# Nanobody design against the Halomonas chaperone NapD

The target is the chaperone NapD from Halomonas.

Target sequence: MSDQLLHIISFIVHARPEALKQTAEWITQHSIGEVMGEDAAGKLVVVAEHTDEQQLLALMDHVREQPGVIDAAFVYHEVVDALTADEPHVQEGEQ

Starting nanobody, numbered sequentially along the chain: EVQLVESGGGLVQAGGSLRLSCVASGIDIDGKWMAWYRQPPGNERDWVATISGEKTKYADSVKGRFTVSRDNAKNTLYLQMNSLEPEDTATYYCWDMLNNIWGQGTLVTVSS

Here is the predicted structure of the unmutated complex.
């Protein structure tokens, strides 16, 4: 049995327009992230989940290192029971 | 410090199989985002497979032939390579995403 918590994050990636397709492909194919949306202004909405929060933070760092990526900005962080993922525990924006 | 050491490479005939190993030290690989890459002679390093938790992803060129897995008790990542083709000839590297650490590589040569 697993008592682990599942961390779910979303973040906005801002990339140069010519790098958008390559960046979205890297995120979806090579990494643990999913692209949930994009716009013509060069922004991608990315969601990722993992039981180890450090893996998610490192994902954002690797995205920032991709060619043509200007920034990756955190949006929200949700924590849920890994066995009952339909019962989220939202911890957004607290300091 | 984190170290990754690949092994299991060698010369194999087309259609053959090999299993590569990547032994990790300094990190517990259980659940972690790890990957295999390969560098064909004279070419750039290409992504092969990713594992994180129980989730796996494969490059189209190896899908159905290669399987990534891990043995947490041995702290070892594996790449099972079946139905090998000459185009699979490359130095294979394992990668630890969190620490951005690569192994030294193991050479696989597939002859026709």
């Amino acid at each position: 049995m697993s008592d682990q918590l599942l961390h779910i994050i979303s973040f906005i990636v801002h990339a140069r327009p010519e790098a958008l397709k390559q960046t979205a492909e890297w995120i979806t194919q090579h990494s643990i992230g999913e692209v949930m949306g994009e716009d013509a202004a060069g922004k991608l909405v990315v969601v990722a989940e993992h039981t180890d929060e450090q893996q998610l933070l490192a994902l954002m760092d690797h995205v920032r290192e991709q060619p043509g990526v200007i920034d990756a900005a955190f949006v929200y962080h949700e924590v849920v029971d890994a066995l009952t993922a339909d019962e989220p525990h939202v911890q957004e924006g607290e300091q | 410090e984190v170290q990754l050491v690949e092994s299991g490479g060698g010369l194999v005939q087309a259609g053959g199989s090999l299993r590569l190993s990547c032994v990790a030290s300094g990190i517990d690989i259980d659940g972690k985002w790890m990957a295999w890459y390969r560098q064909p002679p004279g070419n750039e390093r290409d992504w092969v497979a990713t594992i994180s938790g129980e989730k796996t992803k494969y490059a189209d060129s190896v899908k159905g032939r290669f399987t990534v897995s891990r043995d947490n008790a041995k702290n070892t990542l594996y790449l099972q390579m079946n139905s090998l083709e000459p185009e699979d000839t490359a130095t294979y590297y394992c990668w630890d995403m969190l620490n951005n650490i690569w192994g030294q590589g193991t050479l696989v040569t597939v002859s026709s």

Every structure and binding outcome here is a computed prediction, and nothing has been measured.

## Met97 to Leu

The first candidate replaces Met97 in the binder's CDR3 with Leu. The starting design, our baseline, has no reliable pose, so Met97 has no assignable contacts.

The predicted effect on binding is unfavorable, and the change is dropped. The candidate cannot be placed reliably either, so contacts offer no explanation.

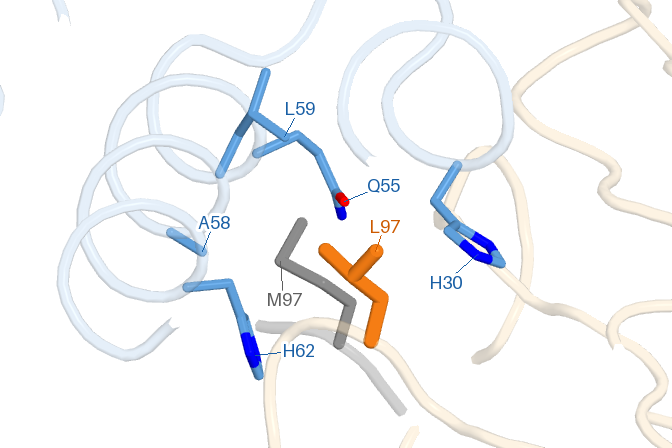
Met97 to Leu with target Gln55, Ala58, Leu59 and His62, showing the old side chain in gray, the new one in orange and target residues in blue. The close-ups each come from a single predicted structure, whose polar contacts are dashed; only those that persist from model to model count as bonds in the text.

## Ser52 to Asp and Leu98 to Ile

This candidate changes binder Ser52 in CDR2 to Asp and Leu98 in CDR3 to Ile. Neither has known partners yet.

Predicted binding is weaker, so the baseline stands. The pose remains uncertain, and the two effects cannot be separated.

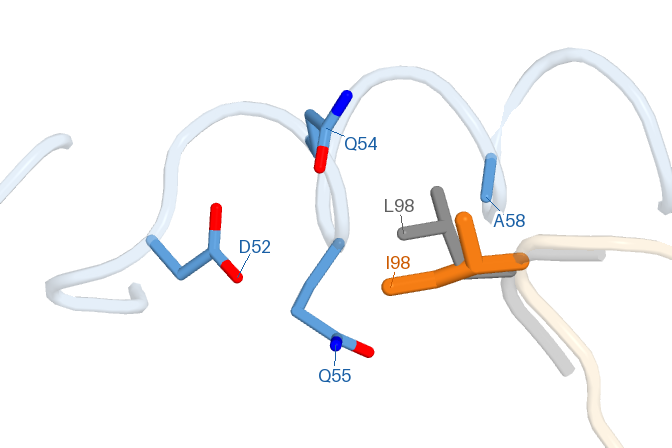
Leu98 to Ile with target Asp52, Gln54, Gln55 and Ala58.

## Lys32 to Asp

Binder Lys32 in CDR1, also without assignable contacts, becomes Asp, reversing its charge.

This should make binding tighter, and the candidate becomes the baseline. A credible pose emerges, with Asp32 hydrogen bonding to and resting against Gln55 on a target helix. That polar anchor may outweigh repulsion from the nearby target Asp52.

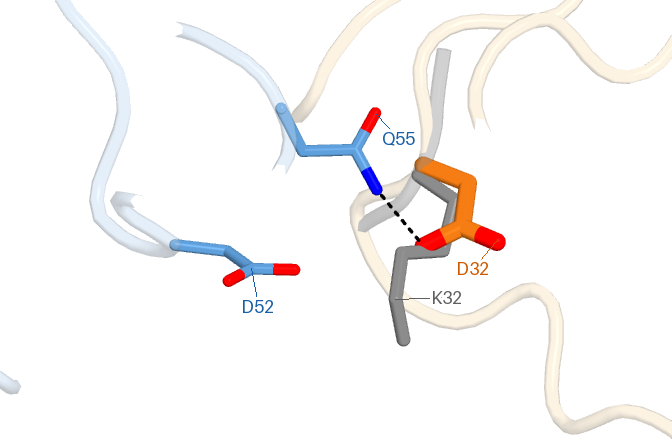
Lys32 to Asp with target Asp52 and Gln55.

## Trp33 to Ile and Met97 to Asn

Binder Trp33 in CDR1 becomes Ile, and Met97 becomes Asn. Trp33 lies against target Trp26, Ser31, Ile32 and Leu59, with a backbone hydrogen bond to Gln55. Met97 touches target Gln55, Ala58 and His62, with a backbone bond to His62.

With both changes in place, predicted binding rises, and both enter the baseline. The backbone bonds survive. Ile33 meets target Ser31 and His50, while Asn97 hydrogen bonds to target Gln55 and His62. Binder Tyr37 also gains a hydrogen bond to target His30. The smaller side chains may let the binder seat differently, though neither change can be credited alone.

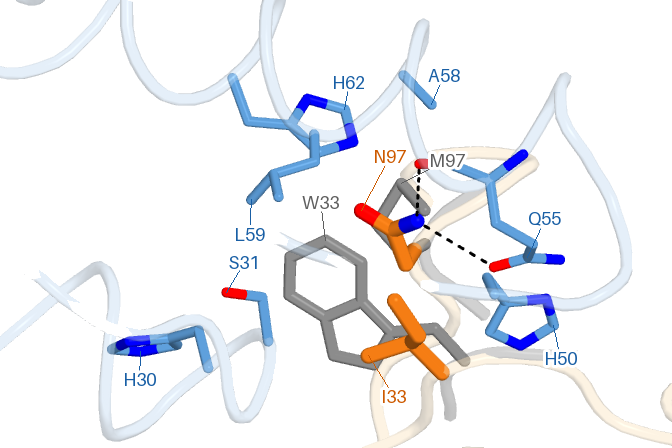
Trp33 to Ile and Met97 to Asn with target Ser31, His50, Gln55 and His62.

## Ser52 to Asp

Binder Ser52, which sits against Ile32 in a target loop, becomes Asp.

In silico this looks like a wash, and Ser stays. Asp keeps the Ile32 contact and adds a hydrogen bond to target His50, but binder Thr50 and Leu98 each lose a packing contact while others form. The gains and losses may cancel.

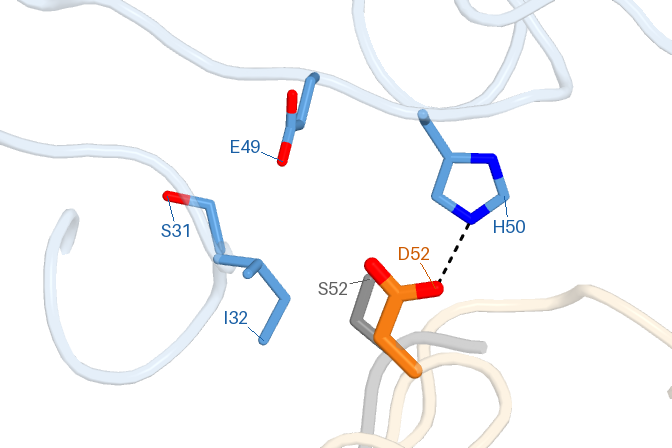
Ser52 to Asp with target Ile32 and His50.

## Ile33 to Arg

Binder Ile33 becomes Arg. The Ile contacts target Ser31 and His50 and bonds to Gln55 through its backbone.

The predicted effect is strongly unfavorable, so Ile stays. No dependable pose remains, perhaps because a long, charged side chain fits poorly in this closely packed spot.

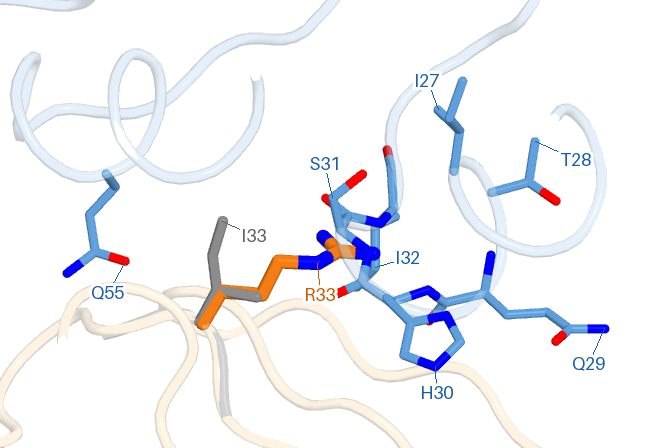
Ile33 to Arg, overlaid on the earlier design's pose, with target His30, Ser31, Ile32 and Gln55.

## Lys57 to Arg and Asn97 to Leu

Binder Lys57 in CDR2 becomes Arg, and Asn97 becomes Leu. Lys57 touches and hydrogen bonds to target Thr28, while Asn97 bonds to target Gln55 and His62.

Predicted binding is stronger, and this is the new baseline. Arg57 bonds to the target backbone at Thr28, Ser31 and Gly33, as its several hydrogen-bond donors allow. Leu97 covers target Ala58, Leu59 and His62, a largely nonpolar helix surface, and keeps the backbone bond to His62. Either could supply the gain. Leu97 was unfavorable in the starting design, so its value may depend on the surrounding residues.

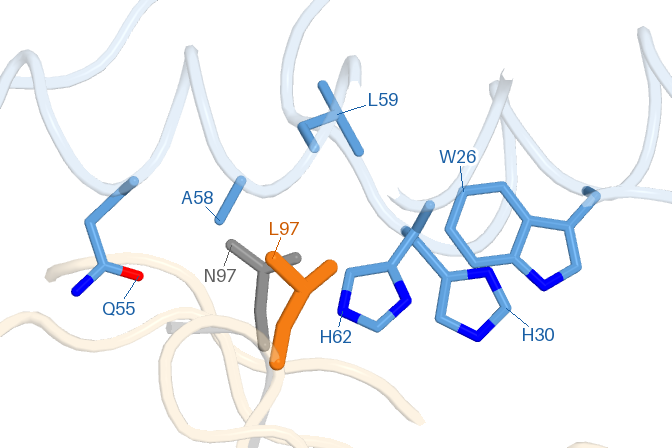
Asn97 to Leu with target Ala58, Leu59 and His62.

## Asp32 to Ala and Ala35 to His

In CDR1, binder Asp32 becomes Ala and Ala35 becomes His. Asp32 holds target Gln55, whereas Ala35 only grazes target His30.

These changes should make binding much weaker, and both are discarded. Ala32 loses the hydrogen bond and hardly reaches the target, while His35 presses against target His30. The lost anchor is a plausible cause, but crowding by His35 could contribute.

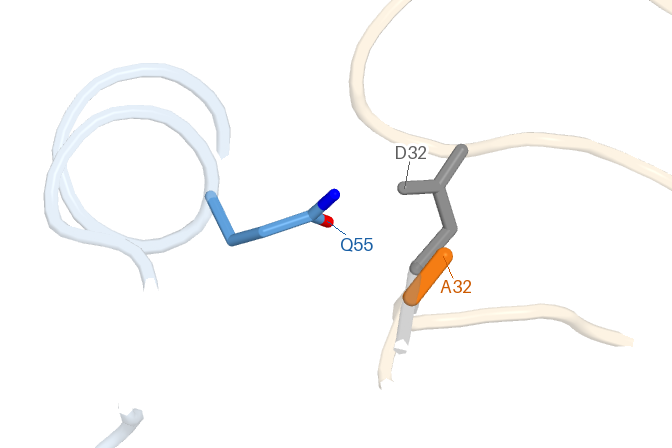
Asp32 to Ala with target Gln55.

## Ser52 to Leu and Arg57 to Val

Binder Ser52, beside target Ile32, becomes Leu. Arg57, which bonds to the target backbone around that residue, becomes Val.

With this pair in place, predicted binding falls sharply, and the baseline is unchanged. Leu52 touches target Ser31, Ile32 and His50, but Val57 merely brushes target Thr28. Val's side chain cannot hydrogen bond, which may explain the loss, although the bulkier Leu52 could share the blame.

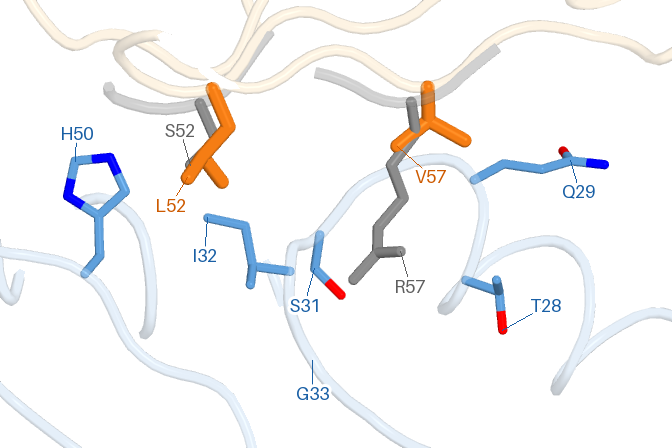
Arg57 to Val and Ser52 to Leu with target Thr28, Ser31, Ile32, Gly33 and His50.

## Lys55 to Arg and Leu97 to Ile

Binder Lys55 in CDR2 becomes Arg, and Leu97 becomes Ile. Lys55 lies along target Ile32 and forms a salt bridge with Glu49 on a target strand. Leu97 covers target Ala58, Leu59 and His62.

Computationally this looks like a major downgrade, and neither change is kept. Arg55 preserves the salt bridge and adds a bond to the backbone of target Ile32. Ile97 keeps His62 but trades Ala58 and Leu59 for target His30, suggesting that a side chain branching nearer the backbone fits this patch poorly.

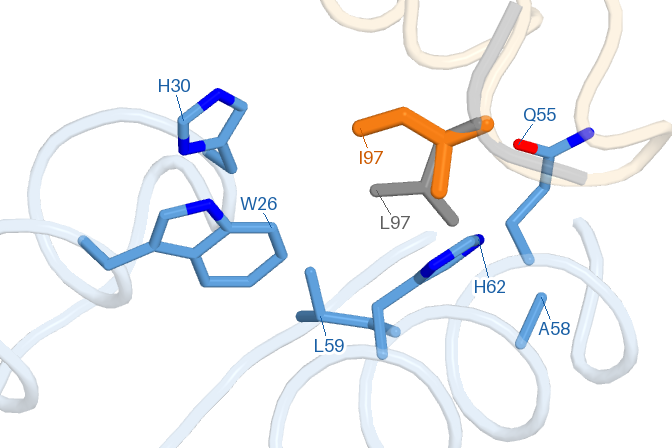
Leu97 to Ile with target His30, Ala58, Leu59 and His62.

## Lys55 to Arg

Binder Lys55, the partner of target Ile32 and Glu49, now becomes Arg by itself.

The predicted effect on binding is about nil, and Lys stays. Arg makes the same contacts, so either long, positive side chain seems to serve. This points to Ile97 as the main liability in the previous candidate.

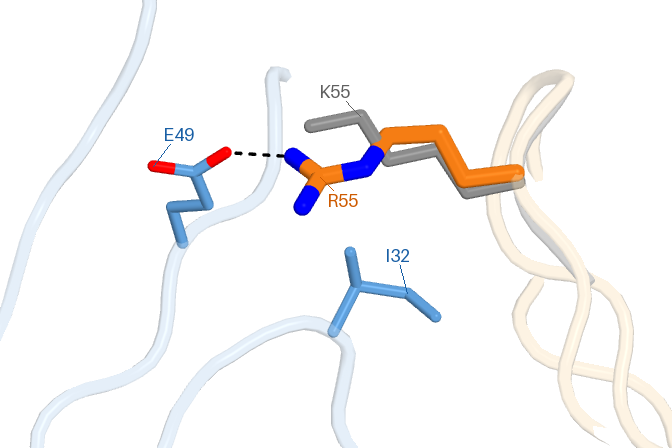
Lys55 to Arg with target Ile32 and Glu49.

## Ile33 to Asn and Trp95 to Asn

Binder Ile33 and CDR3 Trp95 both become Asn. Ile33 now contacts target His50 and Gln55, and Trp95 nestles against target Trp26, His30 and His62.

Predicted binding is far weaker, so both original residues remain. The pose becomes unreliable. Small polar side chains probably cannot replace this nonpolar packing, though their individual effects are unknown.

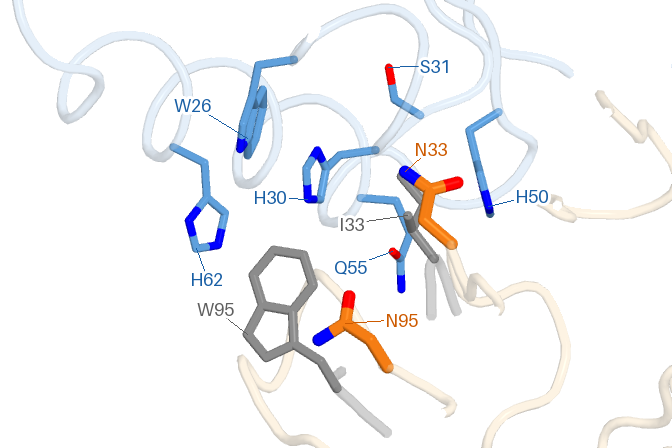
Ile33 to Asn and Trp95 to Asn with target Trp26, His30, His50, Gln55 and His62.

## Leu97 to His and Leu98 to Phe

Binder Leu97 becomes His and Leu98 becomes Phe. The two leucines line one target helix, the first at Ala58, Leu59 and His62 and the second at Gln54, Gln55 and Ala58.

The pair should weaken binding greatly and is set aside. The binder no longer has a well-defined placement. One or both rigid rings may be too bulky to follow the helix surface.

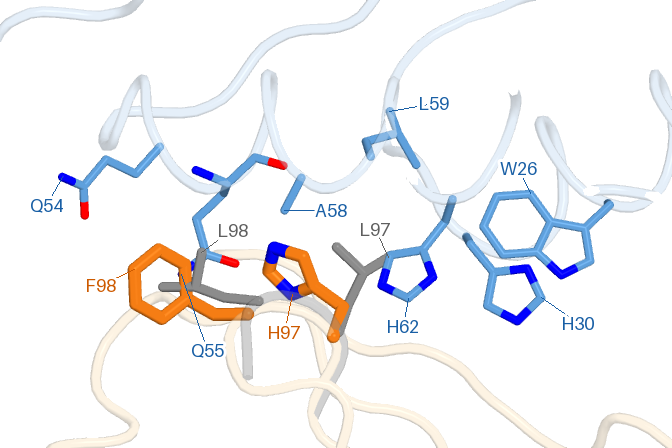
Leu97 to His and Leu98 to Phe, overlaid on the earlier design's pose, with target Gln54, Gln55, Ala58, Leu59 and His62.

## Ile33 to Trp and Leu98 to Asp

Binder Ile33, next to target His50 and Gln55, reverts to Trp. Leu98, against target Gln54, Gln55 and Ala58, becomes Asp.

With these in place, predicted binding drops steeply, and the baseline holds. Again there is no trustworthy pose. An earlier baseline accommodated Trp33, which casts suspicion on the charge replacing Leu98, but Trp may also fit the current interface less well.

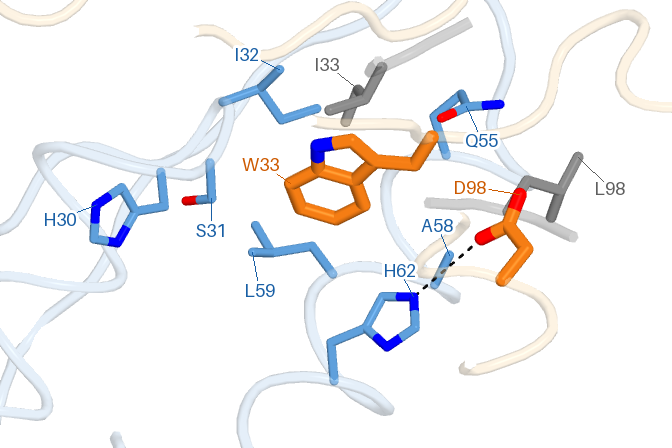
Ile33 to Trp and Leu98 to Asp with target Ser31, Gln55, Ala58 and Leu59.

## Ile33 to Val and Asn100 to Asp

Binder Ile33 becomes Val, and Asn100 in CDR3 becomes Asp. Ile33 touches target His50 and Gln55, and Asn100 touches target His62.

In silico this looks like a downgrade, and it is not carried forward. Val33 retains the backbone bond to Gln55 but loses the packing. Asp100 still meets His62, yet brings negative charge near target Glu65. Either could account for the loss.

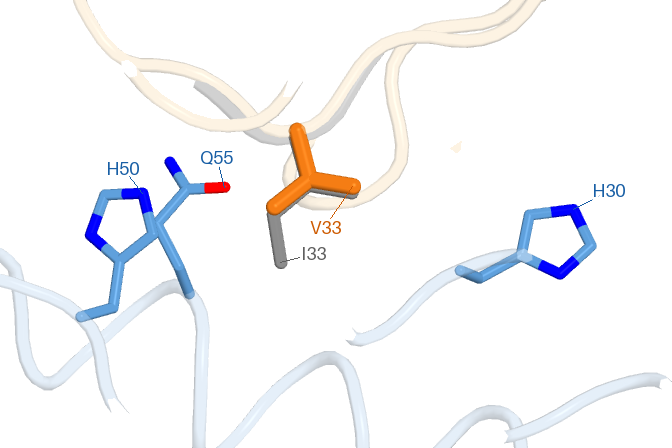
Ile33 to Val with target His30, His50 and Gln55.

## Asp30 to Ser

Binder Asp30 in CDR1, which has no consistent contact with the target, becomes Ser.

The predicted effect on binding is favorable, and the change is kept. Ser30 has no lasting contact either, so contacts do not explain the gain. Removing a negative charge from the binder might help against this acidic target.

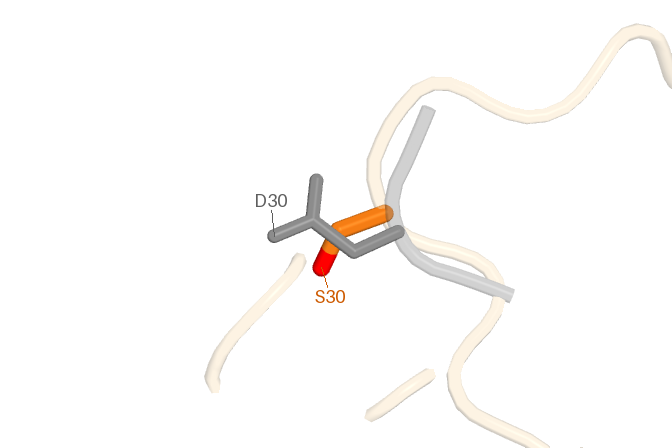
Asp30 to Ser, with no target residue close enough to draw.

## What NapD wants from a binder

The best design overall differs from the start by Asp30 to Ser, Lys32 to Asp, Trp33 to Ile, Lys57 to Arg and Met97 to Leu. It has a confidently modelled interface and is predicted to bind far better than the starting nanobody.

Final sequence: EVQLVESGGGLVQAGGSLRLSCVASGIDISGDIMAWYRQPPGNERDWVATISGEKTRYADSVKGRFTVSRDNAKNTLYLQMNSLEPEDTATYYCWDLLNNIWGQGTLVTVSS

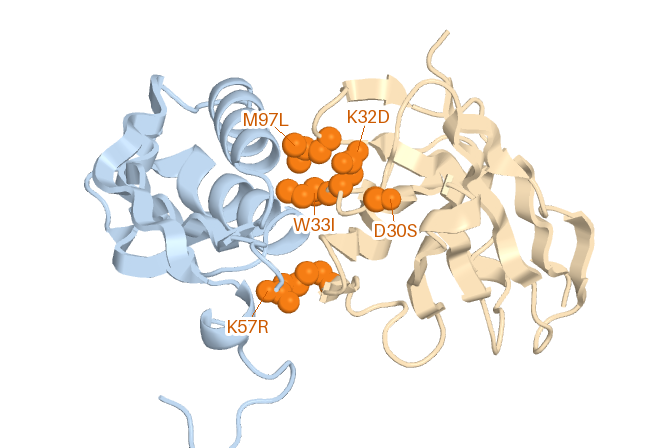
The final complex, with the target pale blue, the binder pale orange and side chains that differ from the start as orange spheres.

The predictions favor nonpolar CDR3 side chains against the target helices: aromatic Trp95 among target Trp26, His30 and His62, Leu97 over Ala58 and Leu59, and Leu98 beside Gln54 and Gln55. In CDR1 they favor Asp32 as a hydrogen-bond partner for target Gln55, a medium-sized nonpolar Ile33 beside it, and Ser over Asp at position 30.

In CDR2, binder position 55 suits Lys or Arg facing target Glu49, and position 52 accepts Ser or Asp. Arg57 belongs to a favored pair of changes, although its contacts do not persist in the final model. Binder Tyr37, Trp47 and Thr50 add support around target Gln29 and His30.

The predictions argue against Arg at binder position 33 and, by inference, Ile at 97. Evidence from paired changes also discourages shrinking Asp32, Ile33, Arg57 or Trp95, putting rings at 97 and 98, and adding negative charge at 98 or 100.